The target is the putative cysteine-rich repeat secretory protein 14 (CRRSP14) of Arabidopsis thaliana.

Target sequence: LNMNNPYLYHKCSANQGEYKLGSLYKKSLDSGIQQLSKDNEVFRGGFVYMDHTDPNGTLRVYITFQCRGDIYGSHCRSCFATARAELFKRCPRDKAAIIWYDQCFLEFSSISTGGKINYDDNICIDTARARPNAKTHTGDDSVLEFLRLFENLTNIAVTKRNNFVKDVEKPALYAAGEKRFGNKKIYVMVQCTHDLTPRACVECVNHNVRQFQDCYEDKPVGLKKGARVLGRSCNFRFERYPFVNAKTSPNYLKF

Starting nanobody, numbered sequentially along the chain: QVQLQESGGGLVQAGGSLRLSCTTSGFTFSYYAFSWFRQAPGEEREFVGAISWSGENTQYADSVKGRFTISRDNAKNTFYLQMNSLKTEDTAVYYCAADRSYYFWYISSKYDYWGQGTQVTVSS

In silico complex, binder last:
């Protein structure tokens, strides 16, 4: 499987202010990022939330990194390296910033973010070109089948453990699957940041799906193409072509 | 013109059963998720349970799990809460709520439509 990792979006958060180069904040941020880069458990599990402080305990930096739920090991580490380089290049002095790639995201903040849904900066992206023969009209069975697949995957994400990770009782907060309509297929993925509770994950994904319905300026009903909603705490995506590795996706659902 | 109307509340002895109904009109019932919430005097409205738009997924608060059952009847545009093994702690006004979503919400502020409520009183 050839899995490209395109840049999707980034945000430099002006509301937390800037830091000066050479400052204690920058040093603490760099130290936290470096510590993350050397932690093999991060890339084996695909998620970390880090509450990092300077040696004197006076400054706090919060770092979140997550790979897409089918991406582990060297591929996850490669995405981190890319995201790290580009995030600092694009947001060189902001105290808070986030960057999304197809296979991961990296975020840092001066304000605690762990375990809480962050609804800020949800992004609707039509990153898949419409297939020429894609079924287009809403109000028909194809829209309902997308919604049913989203429902089933949400349930799997919040109830089933990651069957590729040892001794973790918490649900994976990720699910992907496919469903067939005659001679065509749809592919769907949902994922929450792994620091959320299962209930918070449901709330986050539900919110994003509603926001998706509003994203198309001309036709909320005429969503013919693939699309995704990126969020700080959860995201979902659907396409008419495969975009995750089914063999490394925990609890992958086929209809 | 959207209407939700609860019925079936009343007084019951501890250990007894009640069945609440929520009859709906003014929208296409099968596109909506439904939830029951309850509120005891002086307390915040509390999630009781929910059923997804498709009817395939249900969820319950821990305090009622195993005792309460939610179902829906699309032909009658009606959503139900079967309450068994009632306890005095279940005494509350019960509200049905609806929202057009592919799943359901645990948070009451996310629901657009509400019934007026029906009182359930469980005596010892």
């Amino acid at each position: 499987l050839n899995m490209n990792n395109p840049y999707l979006y980034h945000k430099c958060s002006a509301n937390q202010g800037e830091y000066k180069l050479g400052s204690l904040y920058k040093k603490s941020l760099d130290s936290g990022i470096q510590q993350l880069s050397k932690d093999n458990e991060v890339f084996r599990g695909g998620f970390v939330y880090m509450d990092h402080t300077d040696p004197n305990g006076t400054l706090r930096v919060y770092i979140t990194f997550q790979c897409r739920g089918d991406i582990y090991g060297s591929h996850c580490r490669s995405c981190f390296a890319t995201a790290r380089a580009e995030l600092f290049k694009r947001c060189p002095r902001d105290k808070a910033a986030i960057i999304w790639y197809d296979q991961c995201f990296l975020e840092f903040s001066s304000i605690s973010t762990g375990g809480k849904i962050n609804y800020d900066d949800n992004i609707c992206i039509d990153t898949a070109r419409a297939r020429p023969n894609a079924k287009t009209h809403t109000g028909d069975d194809s829209v309902l089948e997308f919604l049913r697949l989203f429902e089933n995957l949400t349930n799997i994400a919040v109830t089933k453990r990651n069957n590729f990770v040892k001794d973790v009782e918490k649900p994976a907060l990720y699910a992907a699957g496919e469903k067939r309509f005659g001679n065509k297929k749809i592919y769907v993925m949902v994922q929450c940041t792994h620091d959320l509770t299962p209930r918070a994950c449901v709330e986050c994904v539900n919110h994003n799906v509603r926001q998706f319905q509003d994203c198309y300026e001309d036709k909320p009903v005429g969503l013919k193409k693939g699309a995704r909603v990126l969020g700080r705490s959860c995201n979902f995506r659907f396409e008419r072509y495969p975009f995750v590795n089914a063999k490394t996706s925990p609890n992958y659902l086929k209809f | 013109q959207v209407q939700l109307q609860e019925s079936g509340g009343g007084l019951v002895q501890a250990g007894g059963s009640l069945r609440l109904s929520c009859t709906t009109s003014g929208f296409t019932f099968s596109y909506y998720a439904f939830s029951w919430f309850r509120q005891a005097p002086g307390e915040e409205r509390e999630f009781v349970g929910a059923i997804s738009w498709s009817g395939e997924n249900t969820q319950y608060a821990d305090s009622v799990k195993g005792r309460f059952t939610i179902s829906r009847d699309n032909a009658k545009n009606t959503f139900y809460l079967q309450m068994n093994s009632l306890k005095t702690e279940d005494t509350a006004v019960y509200y049905c709520a609806a929202d057009r979503s592919y799943y359901f919400w645990y948070i009451s502020s996310k629901y657009d439509y509400w019934g007026q409520g029906t009182q359930v009183t469980v005596s010892s």

All structures and binding outcomes described here are computed predictions, and none has been measured in an experiment.

The first candidate has glutamate in place of Lys110, in the nanobody's CDR3. The starting design cannot be placed reliably on the target, so the lysine has no assignable partners. Predicted binding is weaker, and the starting design remains the reference for comparison. The variant's position is also uncertain, so no contact explains the result, although the reversal of charge may be responsible.

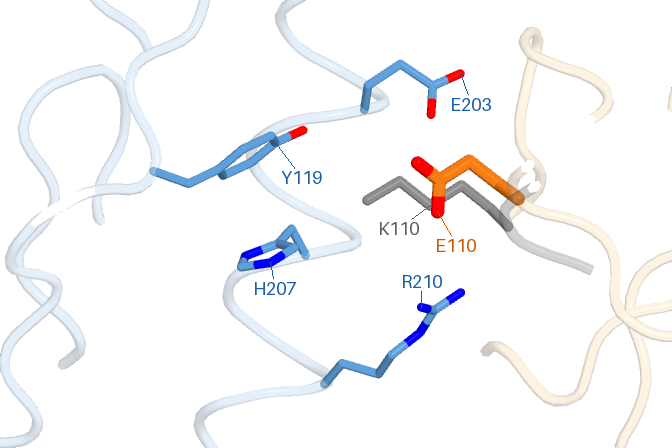
Glutamate (orange) in place of the binder's Lys110 (gray), with target residues Tyr119, Glu203, His207 and Arg210 in blue. The close-ups each come from a single predicted structure, whose polar contacts are dashed; the text counts only contacts that most of the models share.

Histidine in place of the same Lys110 substitutes a short, mostly uncharged ring for a flexible cation. The replacement is predicted to be about neutral and is not retained. Again no dependable complex emerges from which to read contacts.

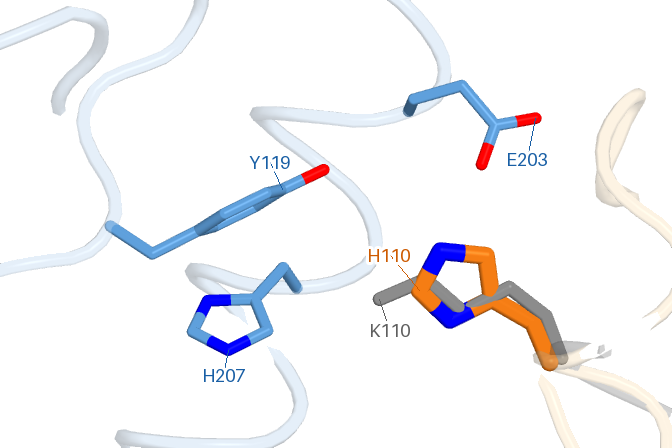
Histidine in place of the binder's Lys110, with target residues Tyr119, Glu203 and His207.

With arginine in place of Lys110, the side chain stays positive but ends in a guanidinium group. Predicted affinity rises, and this candidate becomes the reference. The nanobody now takes up a well-defined position, in which Arg110 forms a salt bridge with the target's Glu203 and hydrogen bonds with its Tyr119 and His207. Charge alone is unlikely to be the reason, since lysine carries it too. The flat guanidinium donates hydrogen bonds in several directions, and probably links these partners in a way that lysine, histidine and glutamate cannot.

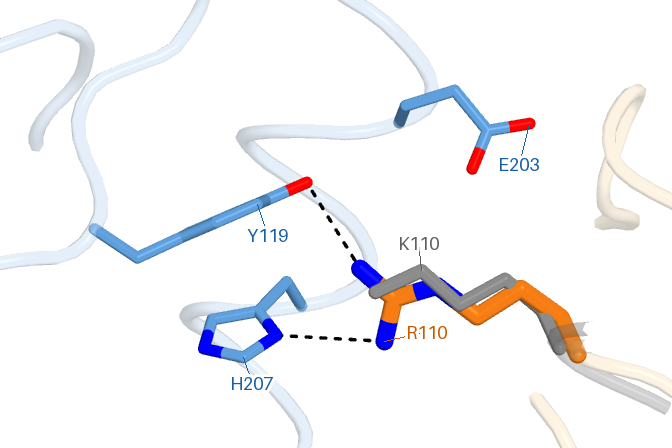
Arginine in place of the binder's Lys110, with target residues Tyr119, Glu203 and His207.

The next candidate carries phenylalanine in place of Ser101, a CDR3 residue that only grazes the target's Asn206 and Arg210. The result is a large predicted loss, and serine stays. The complex is no longer well defined. Light contact need not mean spare room, and a phenyl ring here may crowd the target helix or distort the binder's own loop.

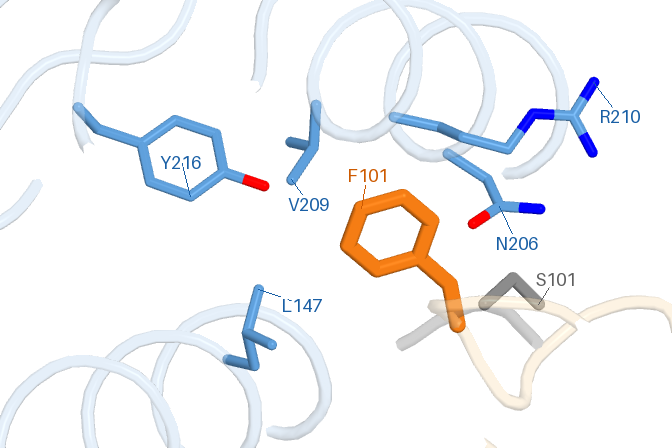
Phenylalanine in place of the binder's Ser101, with target residues Leu147, Asn206, Val209, Arg210 and Tyr216.

Phenylalanine in place of Tyr106 removes a single hydroxyl group from CDR3. The tyrosine rests against the target's Arg199 and Val202, while its backbone forms a hydrogen bond to Glu203 on the same helix. Predicted binding is much weaker, so the reference is unchanged. The variant has no reliable placement, and the tyrosine's contacts do not explain why, since phenylalanine could supply both the ring and the backbone bond. The hydroxyl may suit the polar surroundings or help to shape the loop.

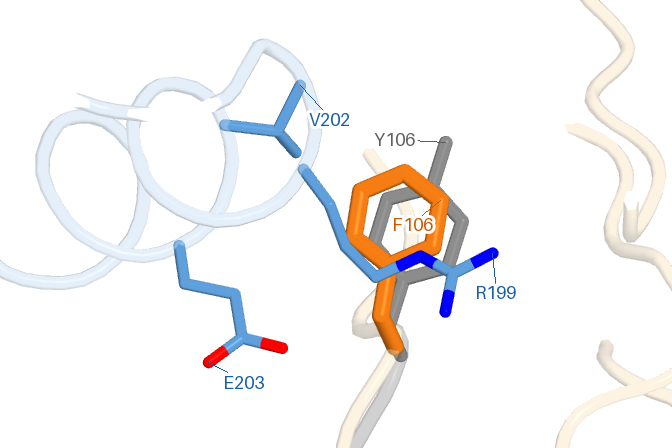
Phenylalanine in place of the binder's Tyr106, with target residues Arg199, Val202 and Glu203.

In CDR2, arginine is tried in place of Asn57, which lies against the target's Glu151 and Asn155 and hydrogen-bonds to both. The predicted effect is strongly negative, and asparagine is kept. No trustworthy arrangement of the two proteins remains. Although arginine can pair with glutamate, it is probably too long for a site where a compact amide already reaches its partners.

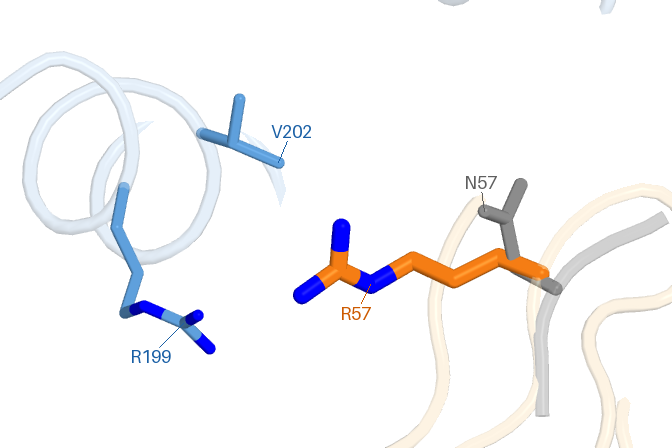
Arginine in place of the binder's Asn57, with the previous binder superimposed on the new pose and target residues Arg199 and Val202 drawn.

Another candidate has glutamate in place of Ile107, a CDR3 residue that leans on the target's Glu203 and hydrogen-bonds to it through the backbone. There is a slight predicted gain, and this design, with Glu107 and Arg110, becomes the reference. The glutamate preserves both the backbone bond and the packing, but it also brings a negative charge close to Glu203. These contacts do not account for an improvement. The nearby Arg110 of the binder may soften the repulsion.

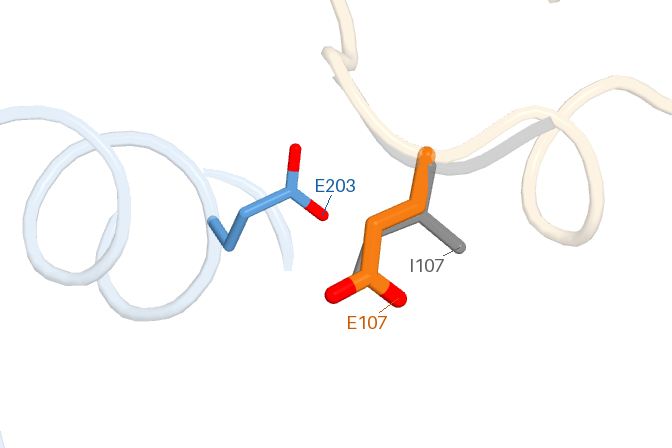
Glutamate in place of the binder's Ile107, with target residue Glu203.

Asparagine in place of Glu107 shortens and neutralizes the side chain that lies against the target's Glu203. Predicted affinity is essentially unchanged, and the reference keeps its glutamate. The backbone bond survives, while the packing and the like-charge contact both disappear. Elsewhere, the binder's Ser52 and Glu56 settle against the target's Glu151 and Arg148 respectively, but Ser101 loses a hydrogen bond to target Asn206 and Tyr102 loses touch with target Leu147. These shifts may cancel. The similar showing of three quite different side chains suggests that position 107 contributes mainly through its backbone.

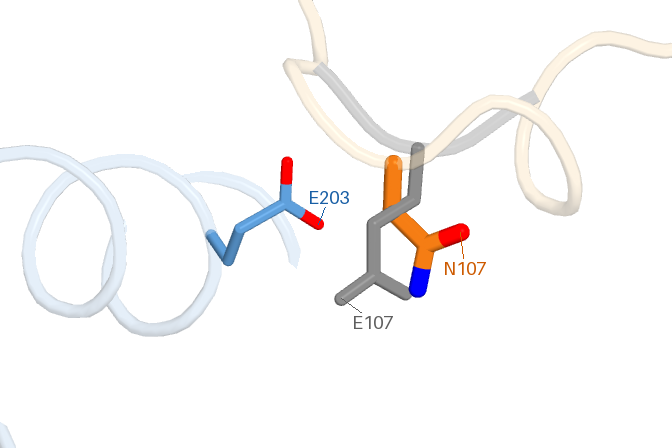
Asparagine in place of the binder's Glu107, with target residue Glu203.

Glutamine in place of Arg110 puts a neutral amide where the guanidinium joins the target's Tyr119, Glu203 and His207. Predicted affinity falls sharply, and the replacement is set aside. The nanobody's position becomes uncertain, as it is with lysine, histidine or glutamate here. Glutamine can donate hydrogen bonds, but it cannot form the salt bridge and probably lacks the reach to span the same partners.

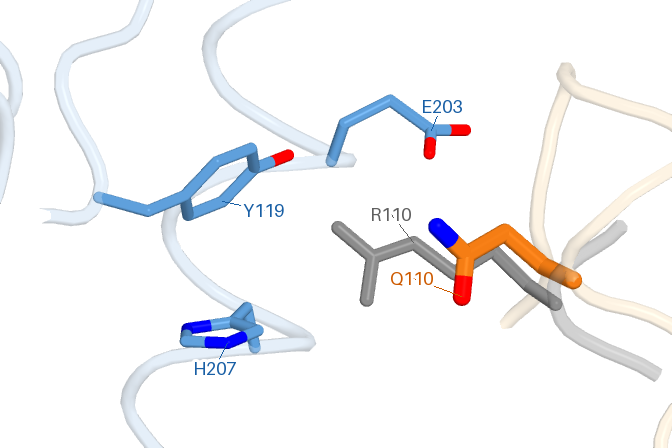
Glutamine in place of the binder's Arg110, with target residues Tyr119, Glu203 and His207.

Ser52 of CDR2 forms a hydrogen bond with the target's Glu151, and the next candidate has phenylalanine in its place. This is predicted to be highly deleterious, and the reference stands. The model of the complex is too uncertain to show new contacts. The ring cannot replace the serine's hydrogen bond, and its bulk may push neighboring CDR2 residues away from the carboxylate.

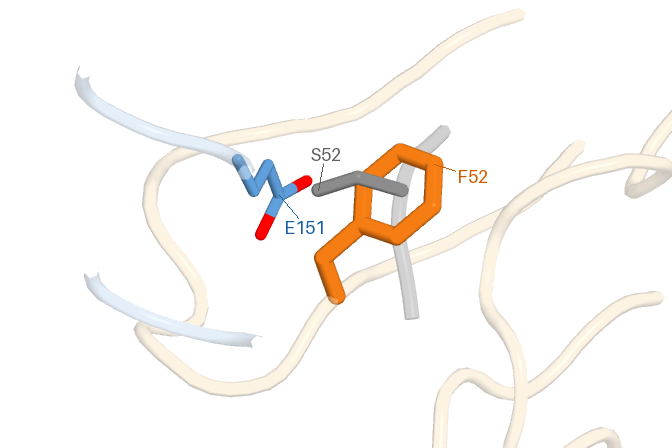
Phenylalanine in place of the binder's Ser52, with target residue Glu151.

Aspartate in place of Gln59 alters a CDR2 residue that has no persistent contact with the target. Predicted binding is much stronger, and Asp59 joins Glu107 and Arg110 in a new reference. The aspartate forms a salt bridge with the target's Arg199. The backbone of the adjacent framework residue Tyr60 gains a hydrogen bond to that arginine, and the binder's Tyr106 now also presses against target Glu203. Pairing with Arg199 probably secures this edge of the interface, and appears to outweigh the cost of bringing the binder's positive Lys65 close to it.

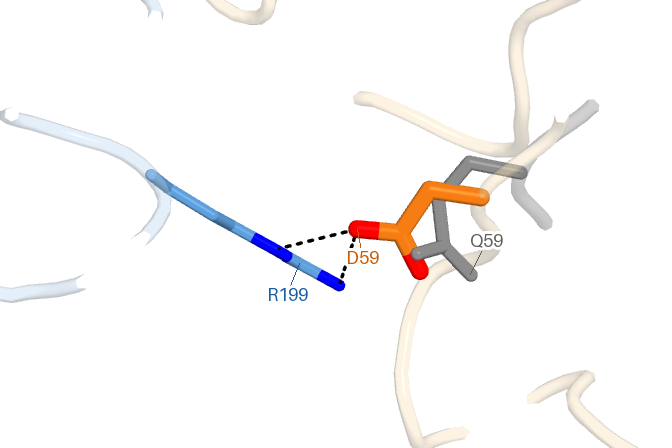
Aspartate in place of the binder's Gln59, with target residue Arg199.

On this background, tyrosine is tried in place of Arg110, which still bonds to the target's Tyr119, Glu203 and His207 and also lies against the histidine. A large predicted loss follows, and arginine is retained. The complex remains well defined, but the tyrosine keeps only the hydrogen bond to Tyr119. The binder's Tyr102 also shifts, giving up the target's Phe150, Glu151 and Thr154 for Leu144, Leu147 and Gln213. The missing salt bridge and histidine contacts are a likely cause, perhaps compounded by this rearrangement elsewhere in CDR3.

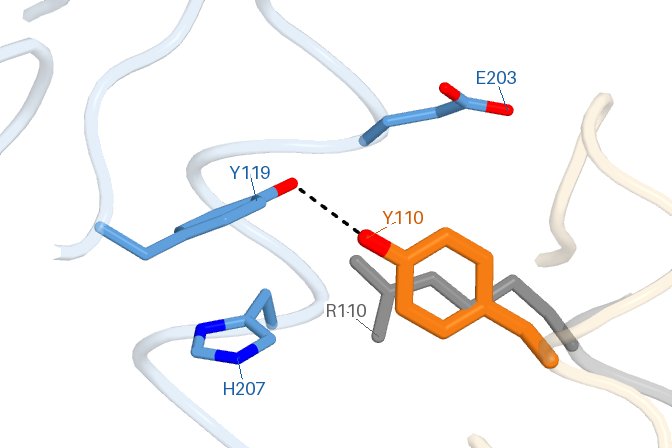
Tyrosine in place of the binder's Arg110, with target residues Tyr119, Glu203 and His207.

Leucine in place of Asp99 changes a CDR3 residue that forms a salt bridge with the target's Arg210. The predicted effect is large and negative, so aspartate stays. The variant cannot be positioned with any assurance. Leucine is branched much as aspartate is but has no charge, which points to the lost ion pair as the probable reason.

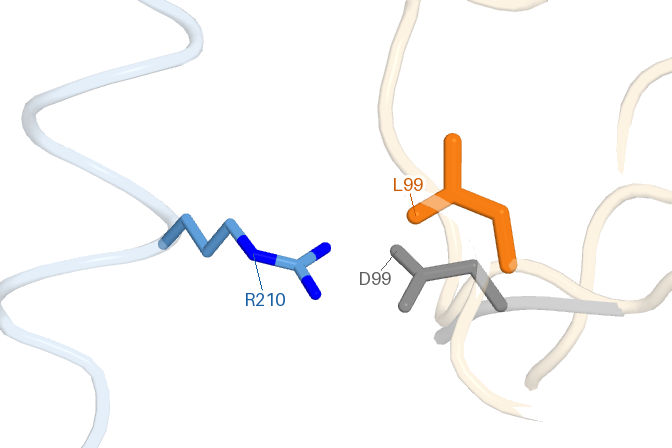
Leucine in place of the binder's Asp99, with the previous binder superimposed on the new pose and target residue Arg210 drawn.

Asparagine in place of Ser52 offers an amide instead of the hydroxyl at the CDR2 position bonded to the target's Glu151. Predicted affinity falls steeply, and the replacement is not carried forward. As with phenylalanine, no reliable binding geometry is found. Since a polar and a nonpolar substitute both fare badly, the site probably depends on serine's small size and the exact placement of its hydroxyl.

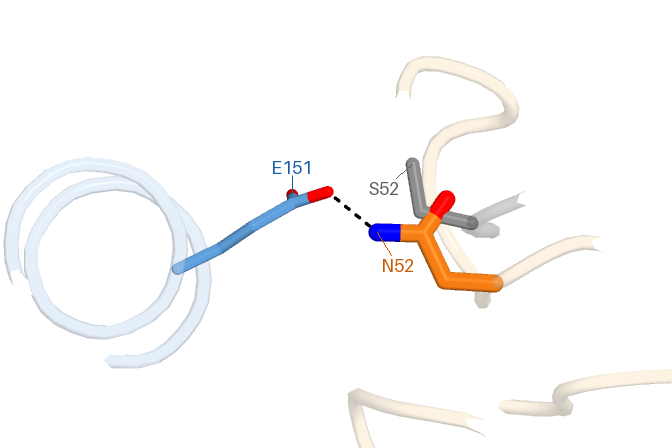
Asparagine in place of the binder's Ser52, with target residue Glu151.

The highest-ranked design in the series has aspartate in place of Gln59, glutamate in place of Ile107 and arginine in place of Lys110. Its predicted binding is much stronger than that of the starting design, and its interface is modelled with confidence.

Its sequence: QVQLQESGGGLVQAGGSLRLSCTTSGFTFSYYAFSWFRQAPGEEREFVGAISWSGENTDYADSVKGRFTISRDNAKNTFYLQMNSLKTEDTAVYYCAADRSYYFWYESSRYDYWGQGTQVTVSS

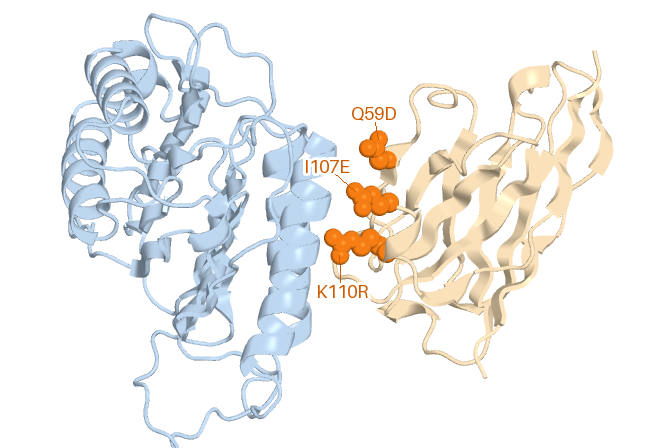
The whole final complex, with the target in pale blue, the binder in pale orange and the side chains that differ from the start as orange spheres.

The predictions favor a binder that meets the charged side chains on this target's helices with well-placed partners. The binder's Asp59 pairs with target Arg199, Asp99 with target Arg210, and Arg110 with target Glu203. Among the residues tried at position 110, only arginine is seen to combine that salt bridge with bonds to Tyr119 and His207. Around the target's Glu151, the preference is for compact polar residues in CDR2, serine at 52 and asparagine at 57. The binder's Trp53 and Ser54 bond to the same glutamate and its Glu56 pairs with target Arg148, although no candidate varies these three.

Aromatic residues of CDR3 provide much of the modelled packing. Tyr102 and Tyr103 lie across the target helices bearing Thr154 and Asn206, and Trp105 covers the target's Glu203, Asn206 and His207. These are likewise untested, whereas at position 106 tyrosine is clearly preferred to phenylalanine. Position 107 is tolerant, with every residue tried keeping the backbone bond to target Glu203. The predictions disfavor the larger side chains tried at binder positions 52, 57 and 101, removal of the Tyr106 hydroxyl, and replacements that give up the salt bridges of Asp99 or Arg110.